The target is the exodeoxyribonuclease 7 small subunit from unclassified Alphaproteobacteria.

Target sequence: MTIKKNFSDIQQMSFEKALEELEVITNDFEDGCSNLDQAVILYERGIALKEHCEKKLEEAKKKIEQVKIINQKPIPRTQQDSGEKN

Starting minibinder: MTRKEILEAAKENFKEAAEKVLEELAKEGGNEEEFLEALENYLDAQKEYLDALLAVIFDLLLEKFLKKKAKKQ

Backbone model:
Amino acid sequence: MTIKKNFSDIQQMSFEKALEELEVITNDFEDGCSNLDQAVILYERGIALKEHCEKKLEEAKKKIEQVKIINQKPIPRTQQDSGEKN
Amino acid sequence: MTRKEILEAAKENFKEAAEKVLEELAKEGGNEEEFLEALENYLDAQKEYLDALLAVIFDLLLEKFLKKKAKKQ
């Protein structure tokens, strides 16, 4: 049965699962493929795994940046004085 | 500096950054700014680790390609 280049399973992986598979590919690359064609397939899968992980990292970085921007914005004092009367 | 040594250093940095996040999370009365900075460092360490992993795979792929060309001569 021919192995198809089907990386759609990666889109459903958690960050940790995709990272784990990328680690497995990296650690077992020398022993896990005997020819260049197989090595190319593993490298292409490695690219897809890395891109999936980076997408999740970028989403997390954007959330952190949004929180940091909110914390740096000046609070209008003349318009919002609601916290002082409680 | 081999690729493997760079990879191992990136892995250790990633592990240390993760531990730093946990330390900041466990602090009683923790500082939000320090926690967010620890999270950013953790994400940066994760990206460097991903880069290092793929770089090792690429070098091994290139090595197999060059071995194949050398044997064809």
């Amino acid at each position: 049965m021919t192995i198809k280049k089907n990386f759609s399973d990666i889109q459903q992986m958690s960050f940790e699962k995709a990272l784990e598979e990328l680690e497995v590919i990296t650690n077992d690359f020398e022993d896990g493929c005997s020819n260049l064609d197989q090595a190319v397939i593993l490298y292409e899968r490695g690219i897809a795994l890395k891109e999936h992980c980076e997408k999740k990292l970028e989403e997390a970085k954007k959330k952190i940046e949004q929180v940091k921007i909110i914390n740096q914005k000046p609070i209008p004092r003349t318009q919002q004085d609601s916290g002082e009367k409680n | 500096m081999t690729r493997k040594e760079i990879l191992e250093a990136a892995k250790e940095n990633f592990k240390e950054a993760a531990e730093k996040v946990l330390e900041e999370l466990a602090k009683e009365g923790g500082n939000e700014e320090e926690f967010l900075e620890a999270l950013e460092n953790y994400l940066d360490a994760q990206k460097e680790y991903l880069d290092a992993l793929l770089a090792v795979i690429f070098d091994l792929l290139l090595e197999k390609f060059l071995k194949k060309k050398a044997k064809k001569q």

All structures and binding effects here are model predictions, and experiments might show something different.

Are L53→M and L60→P, made together in the binder, likely to hurt the interaction? Yes, predicted binding is weaker, and the starting design remains the incumbent. M53 still meets the target's L22, E23 and T26, and P60 its F29 and E30, but the binder's I57 loses touch with target I25. Proline cannot donate a backbone hydrogen bond and may distort the binder's second helix, though this design cannot separate the two substitutions.

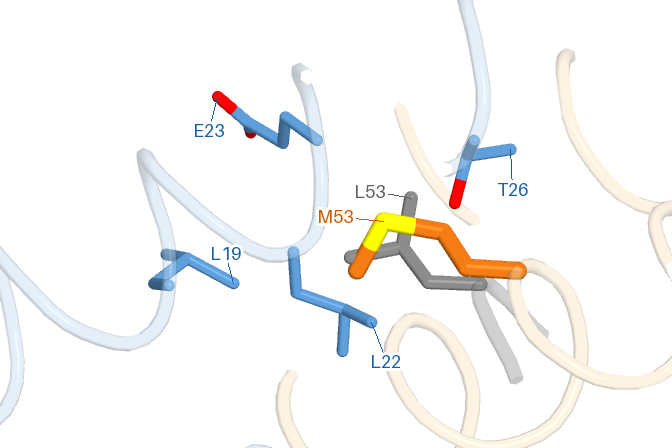
L53→M is shown with the old side chain in gray, the new one in orange, and target L19, L22, E23 and T26 in blue. Throughout, dashed lines are the polar contacts of just the one model drawn; the text goes by what most predictions agree on, which may be fewer bonds.

Is a design with L39→G and L53→Y worth pursuing? No, it is predicted to bind far worse, and the incumbent stays. The original leucines lie against the target's I64 and its L22, E23 and T26, respectively. The new design cannot be placed reliably on the target, so there are no new contacts to compare. Glycine may loosen the helix, tyrosine may be too bulky for its site, or both.

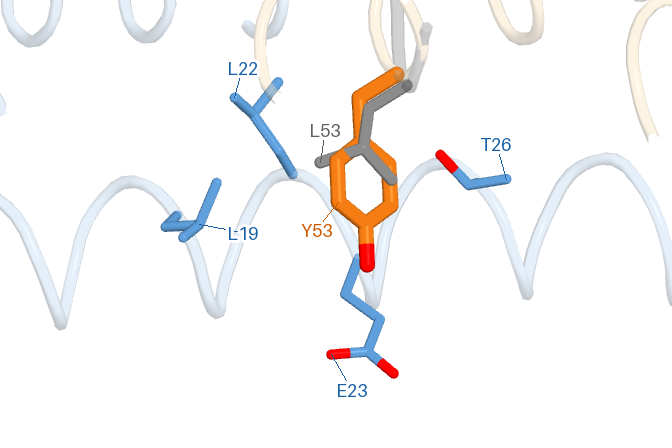
L53→Y is shown beside target L19, L22, E23 and T26.

Does the pair L7→F and D51→Q damage binding? It does, severely in the model, and neither is kept. L7, in the binder's first helix, only grazes target T26, and F7 finds no lasting contact. D51 forms a salt bridge with target K50, which the neutral Q51 hardly reaches. The binder's K47 also loses its salt bridge to target E54, and its L50 leaves target K50. Disruption of this charged cluster is a plausible cause, though F7 may contribute.

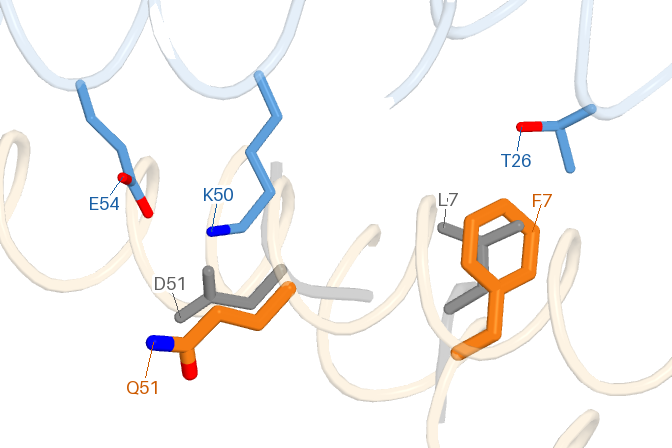
D51→Q and L7→F appear with target T26, K50 and E54.

Do D44→K and L60→M compromise binding? They don't; they are predicted to strengthen it, and this design becomes the incumbent. D44 has a salt bridge to target K61, whereas K44 has no regular partner. M60 covers the target's F29 and E30, just as leucine does. Flexible methionine might fit the aromatic ring better, but the contacts do not explain the gain, and neither substitution can claim it alone.

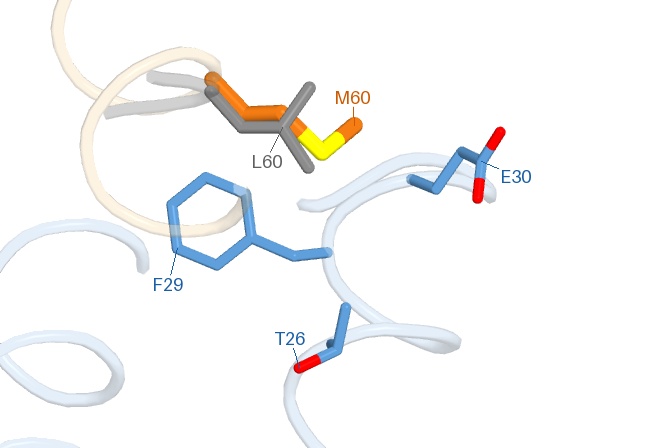
L60→M is shown next to target T26, F29 and E30.

Were the binder to carry E40→N, how would it fare against the incumbent? Likely worse, so E40 stays. The glutamate rests against the target's I64 and K68 and forms a salt bridge with that lysine. Asparagine, shorter and uncharged, merely brushes target K61 and I64. Giving up both the packing and the charge pair probably accounts for the loss.

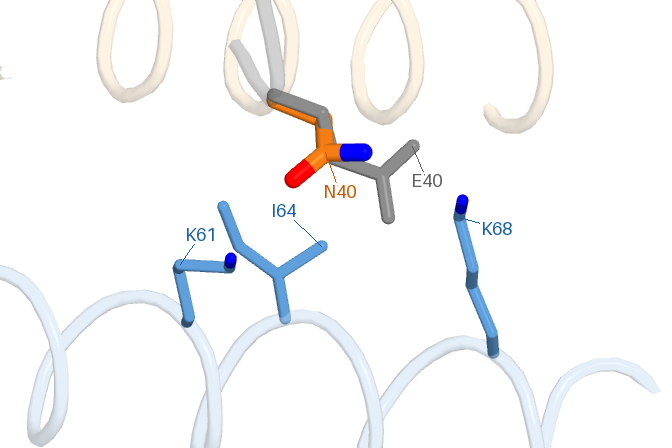
E40→N appears with target K61, I64 and K68.

Would you expect L39→Q and F58→G to hurt the interaction? They should actually help, and both pass into the new incumbent. Position 39 only skims target I64, whether as leucine or glutamine. F58 leans on target Y43, and glycine gives up most of that contact. Removing an aromatic ring and putting glycine in a helix are usually costly, so the contacts leave this improvement unexplained, and the credit belongs to the pair.

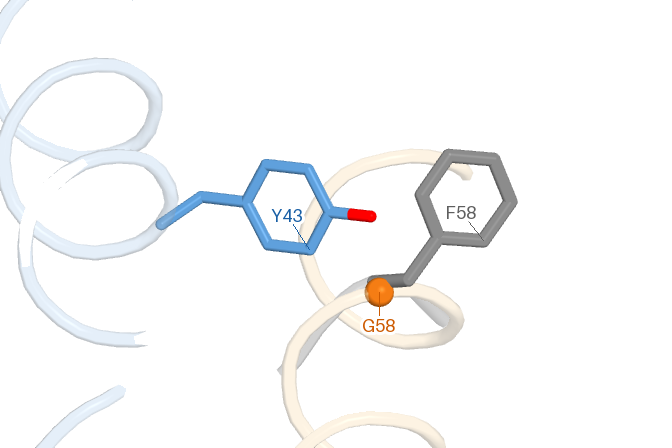
F58→G is shown beside target Y43.

Is the K64→S design worth pursuing for binding? No, its computed binding is worse, and the lysine is retained. The binder's K64 lies along target F29 and C33, while serine holds no stable contact, and the binder's L61 loses F29 as well. Lysine has a long hydrocarbon stem beneath its charge, and that reach seems to be what serine lacks.

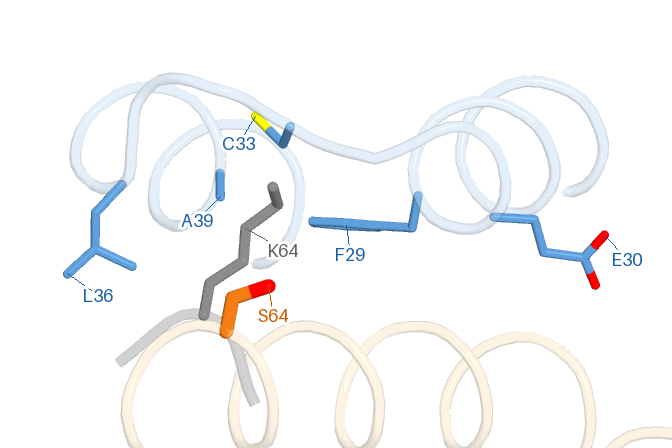
K64→S appears with target F29, E30, C33, L36 and A39.

Does L53→V damage binding to the target? It does; predicted binding suffers, and the incumbent stands. Leucine spans the target's L22, E23 and T26, but valine reaches only L22, and the binder's V56 also comes away from T26. Both side chains are hydrophobic, so the likely difference is shape: valine is shorter and branches close to the backbone.

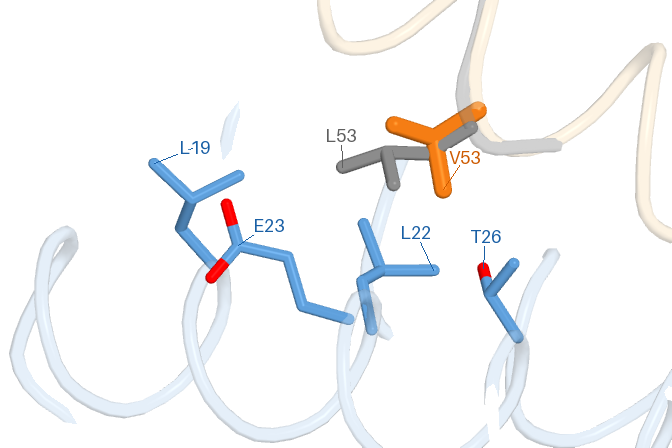
L53→V is shown among target L19, L22, E23 and T26.

Does L53→M on its own compromise binding? No, modelled binding is about the same, and with no gain the incumbent keeps leucine. Methionine holds on to target L22 and E23 while letting go of T26, so it appears long enough to do most of leucine's job. This points to proline as the trouble in the earlier pairing with L60→P, although the binder has changed elsewhere since then.

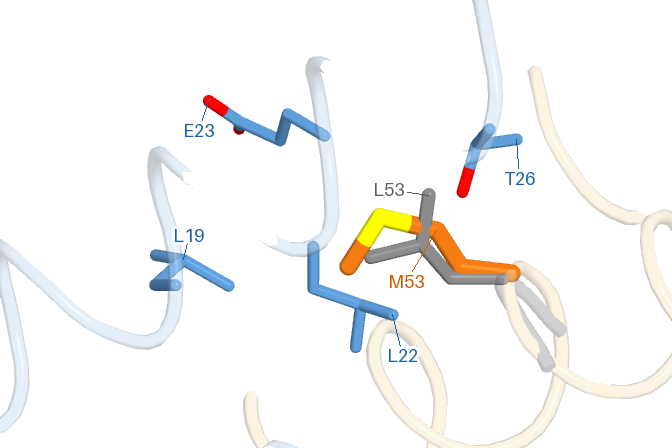
L53→M appears with target L19, L22, E23 and T26.

How would a binder carrying V56→Y fare against the incumbent? Likely better, and it takes over as the incumbent. Valine touches only target T26. Tyrosine keeps that contact and extends to target E30, both lying against it and hydrogen bonding to it. Farther along the helix, the binder's K64 trades target F29 for A39. The gain belongs to this one substitution, probably because the ring adds contact surface while carrying a hydroxyl out to an acidic partner.

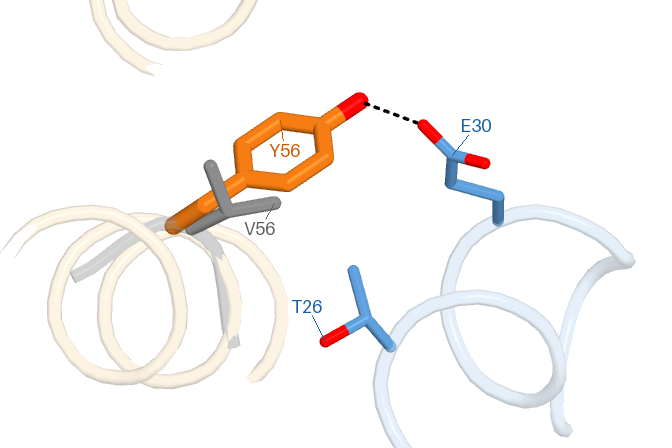
V56→Y is shown beside target T26 and E30.

Is L43→H likely to hurt the interaction? Yes, it is expected to, and it is set aside. Leucine nestles among the target's A60, K61 and I64, whereas histidine meets L57 and K61. Other contacts go too: binder L36 with target V67, binder E40 with target I64, and binder L50 with target F15. A flat, polar ring seems to suit this largely nonpolar patch poorly, unsettling the helix on either side.

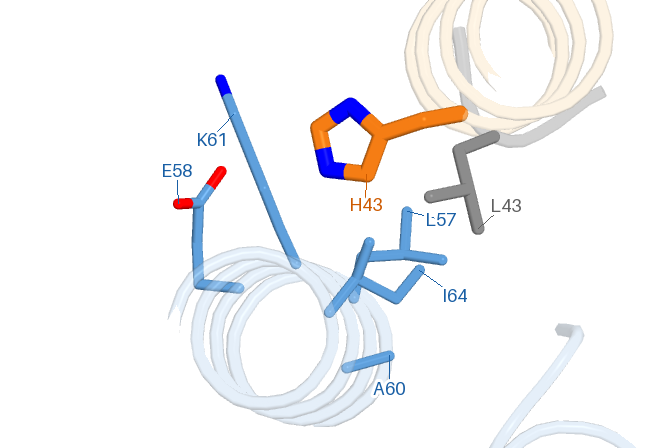
L43→H appears with target L57, E58, A60, K61 and I64.

Is the combination of E37→N and E40→I worth pursuing? Not for binding, which is predicted to be about unchanged, so the incumbent holds. I40 keeps the contact with target I64 but gives up the salt bridge to target K68. N37 now hydrogen bonds to that lysine, where E37 has no consistent partner, and the binder's I57 loses target I25. Retained packing and a replacement polar contact may explain why this pair is tolerated when E40→N is not.

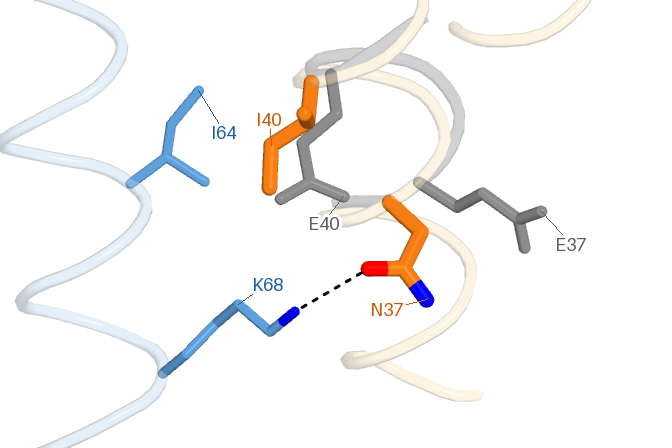
E40→I and E37→N are shown with target I64 and K68.

Does L43→I damage binding? It doesn't; computed binding is stable, though no better, and leucine stays. Isoleucine preserves the contacts with target A60 and K61 while dropping I64. Set beside histidine, this suggests that an aliphatic side chain of about leucine's size matters more here than its exact branching.

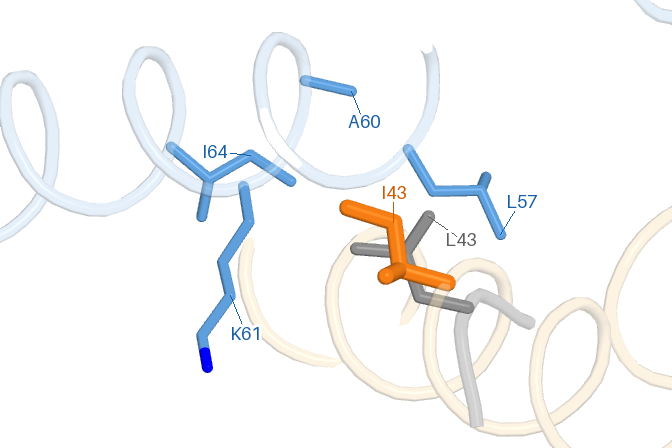
L43→I appears among target L57, A60, K61 and I64.

Does L43→I together with Q46→D compromise binding? Yes, in the prediction it does, and the incumbent is unchanged. I43 meets target L57, A60 and K61, again missing I64, and D46 touches target F15 and L57 as glutamine does. However, the binder's L50 loses target F15, and its I57 loses target I25. Since L43→I alone is tolerated, aspartate is the likely cause, perhaps because it places a charge against hydrophobic side chains.

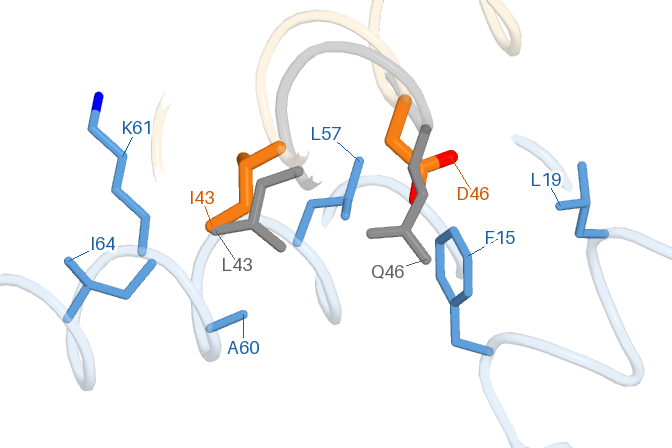
L43→I and Q46→D are shown with target F15, L19, L57, A60, K61 and I64.

Were the binder to carry L43→A and L61→A, how would it compare with the incumbent? Likely worse, so both leucines remain. In place of leucine's hold on target A60, K61 and I64, A43 makes only glancing contact with L57 and K61. A61 keeps the target's F29 and Y43 but no longer reaches its A39 and V40. Alanine probably leaves both sites underfilled, though we cannot say which costs more.

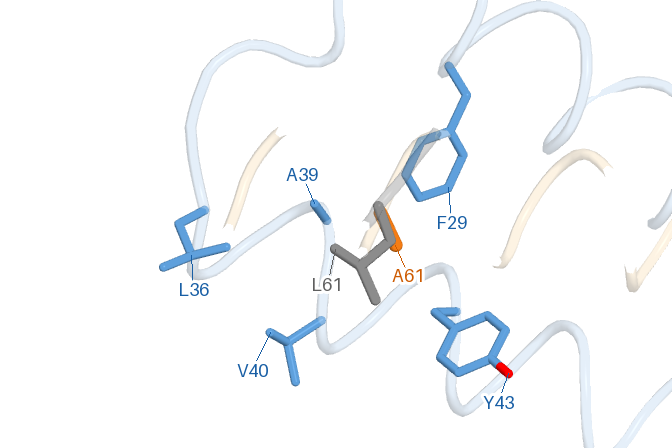
L61→A appears with target F29, L36, A39, V40 and Y43.

Are I57→H and K64→I likely to hurt the interaction? No, it probably stays about the same, and neither is adopted. H57 keeps isoleucine's contacts with target I25, T26, F29 and Y43, adds L22, and hydrogen bonds to T26 and the backbone of L22. The binder's I64 meets target F29 and L36, giving up lysine's contacts with C33 and A39 and its hydrogen bond to the C33 backbone. Meanwhile, binder L53 loses target E23 and T26, and binder M60 loses target E30. The gains and losses may simply cancel.

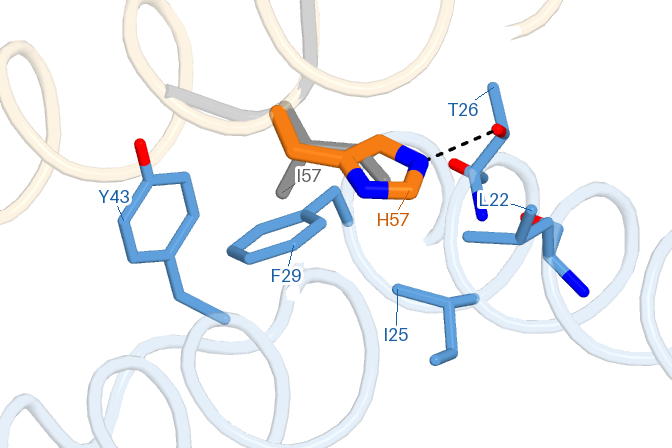
I57→H is shown among target L22, I25, T26, F29 and Y43.

The best design overall is therefore the incumbent carrying L39→Q, D44→K, V56→Y, F58→G and L60→M. It is predicted to bind far better than the starting design, with a confidently modelled interface.

Final sequence: MTRKEILEAAKENFKEAAEKVLEELAKEGGNEEEFLEAQENYLKAQKEYLDALLAYIGDMLLEKFLKKKAKKQ

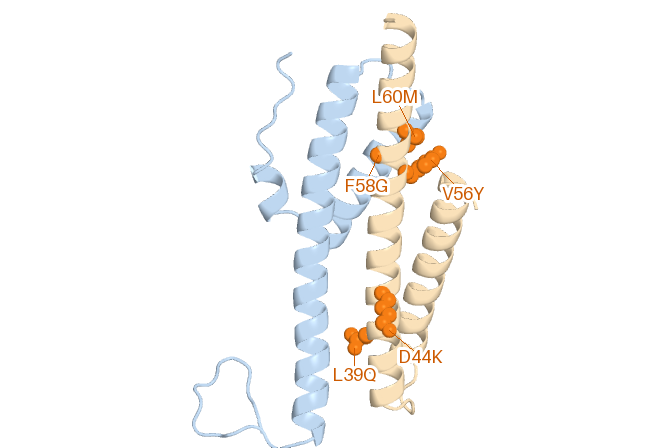
The whole final complex is shown with the target in pale blue, the binder in pale orange, and the side chains that differ from the start as orange spheres.

What, then, does this target want from a binder? The predictions favor a long helix with a hydrophobic face, here the binder's L43, L50, L53, L54, I57, M60 and L61. Position 43 suits leucine or isoleucine, and position 53 leucine or methionine. Position 64 appears to need enough side chain to reach the surface around target F29, C33 and L36. Tyrosine at 56, reaching target E30, is the one gain traced to a single substitution, while the binder's original L39, D44 and F58 appear dispensable in the combinations tried.

Alongside that face, the predictions favor keeping polar partners for the target's charges: binder D51 for target K50, binder K47 for target E54, and binder E40, or perhaps a nearby hydrogen bond acceptor, for target K68. They disfavor shortening the binder's side chains to asparagine at 40, valine at 53 or serine at 64, as well as histidine at 43 and probably aspartate at 46 and proline at 60. Also disfavored, though only as pairs, are glycine at 39 with tyrosine at 53, phenylalanine at 7 with glutamine at 51, and alanine at both 43 and 61.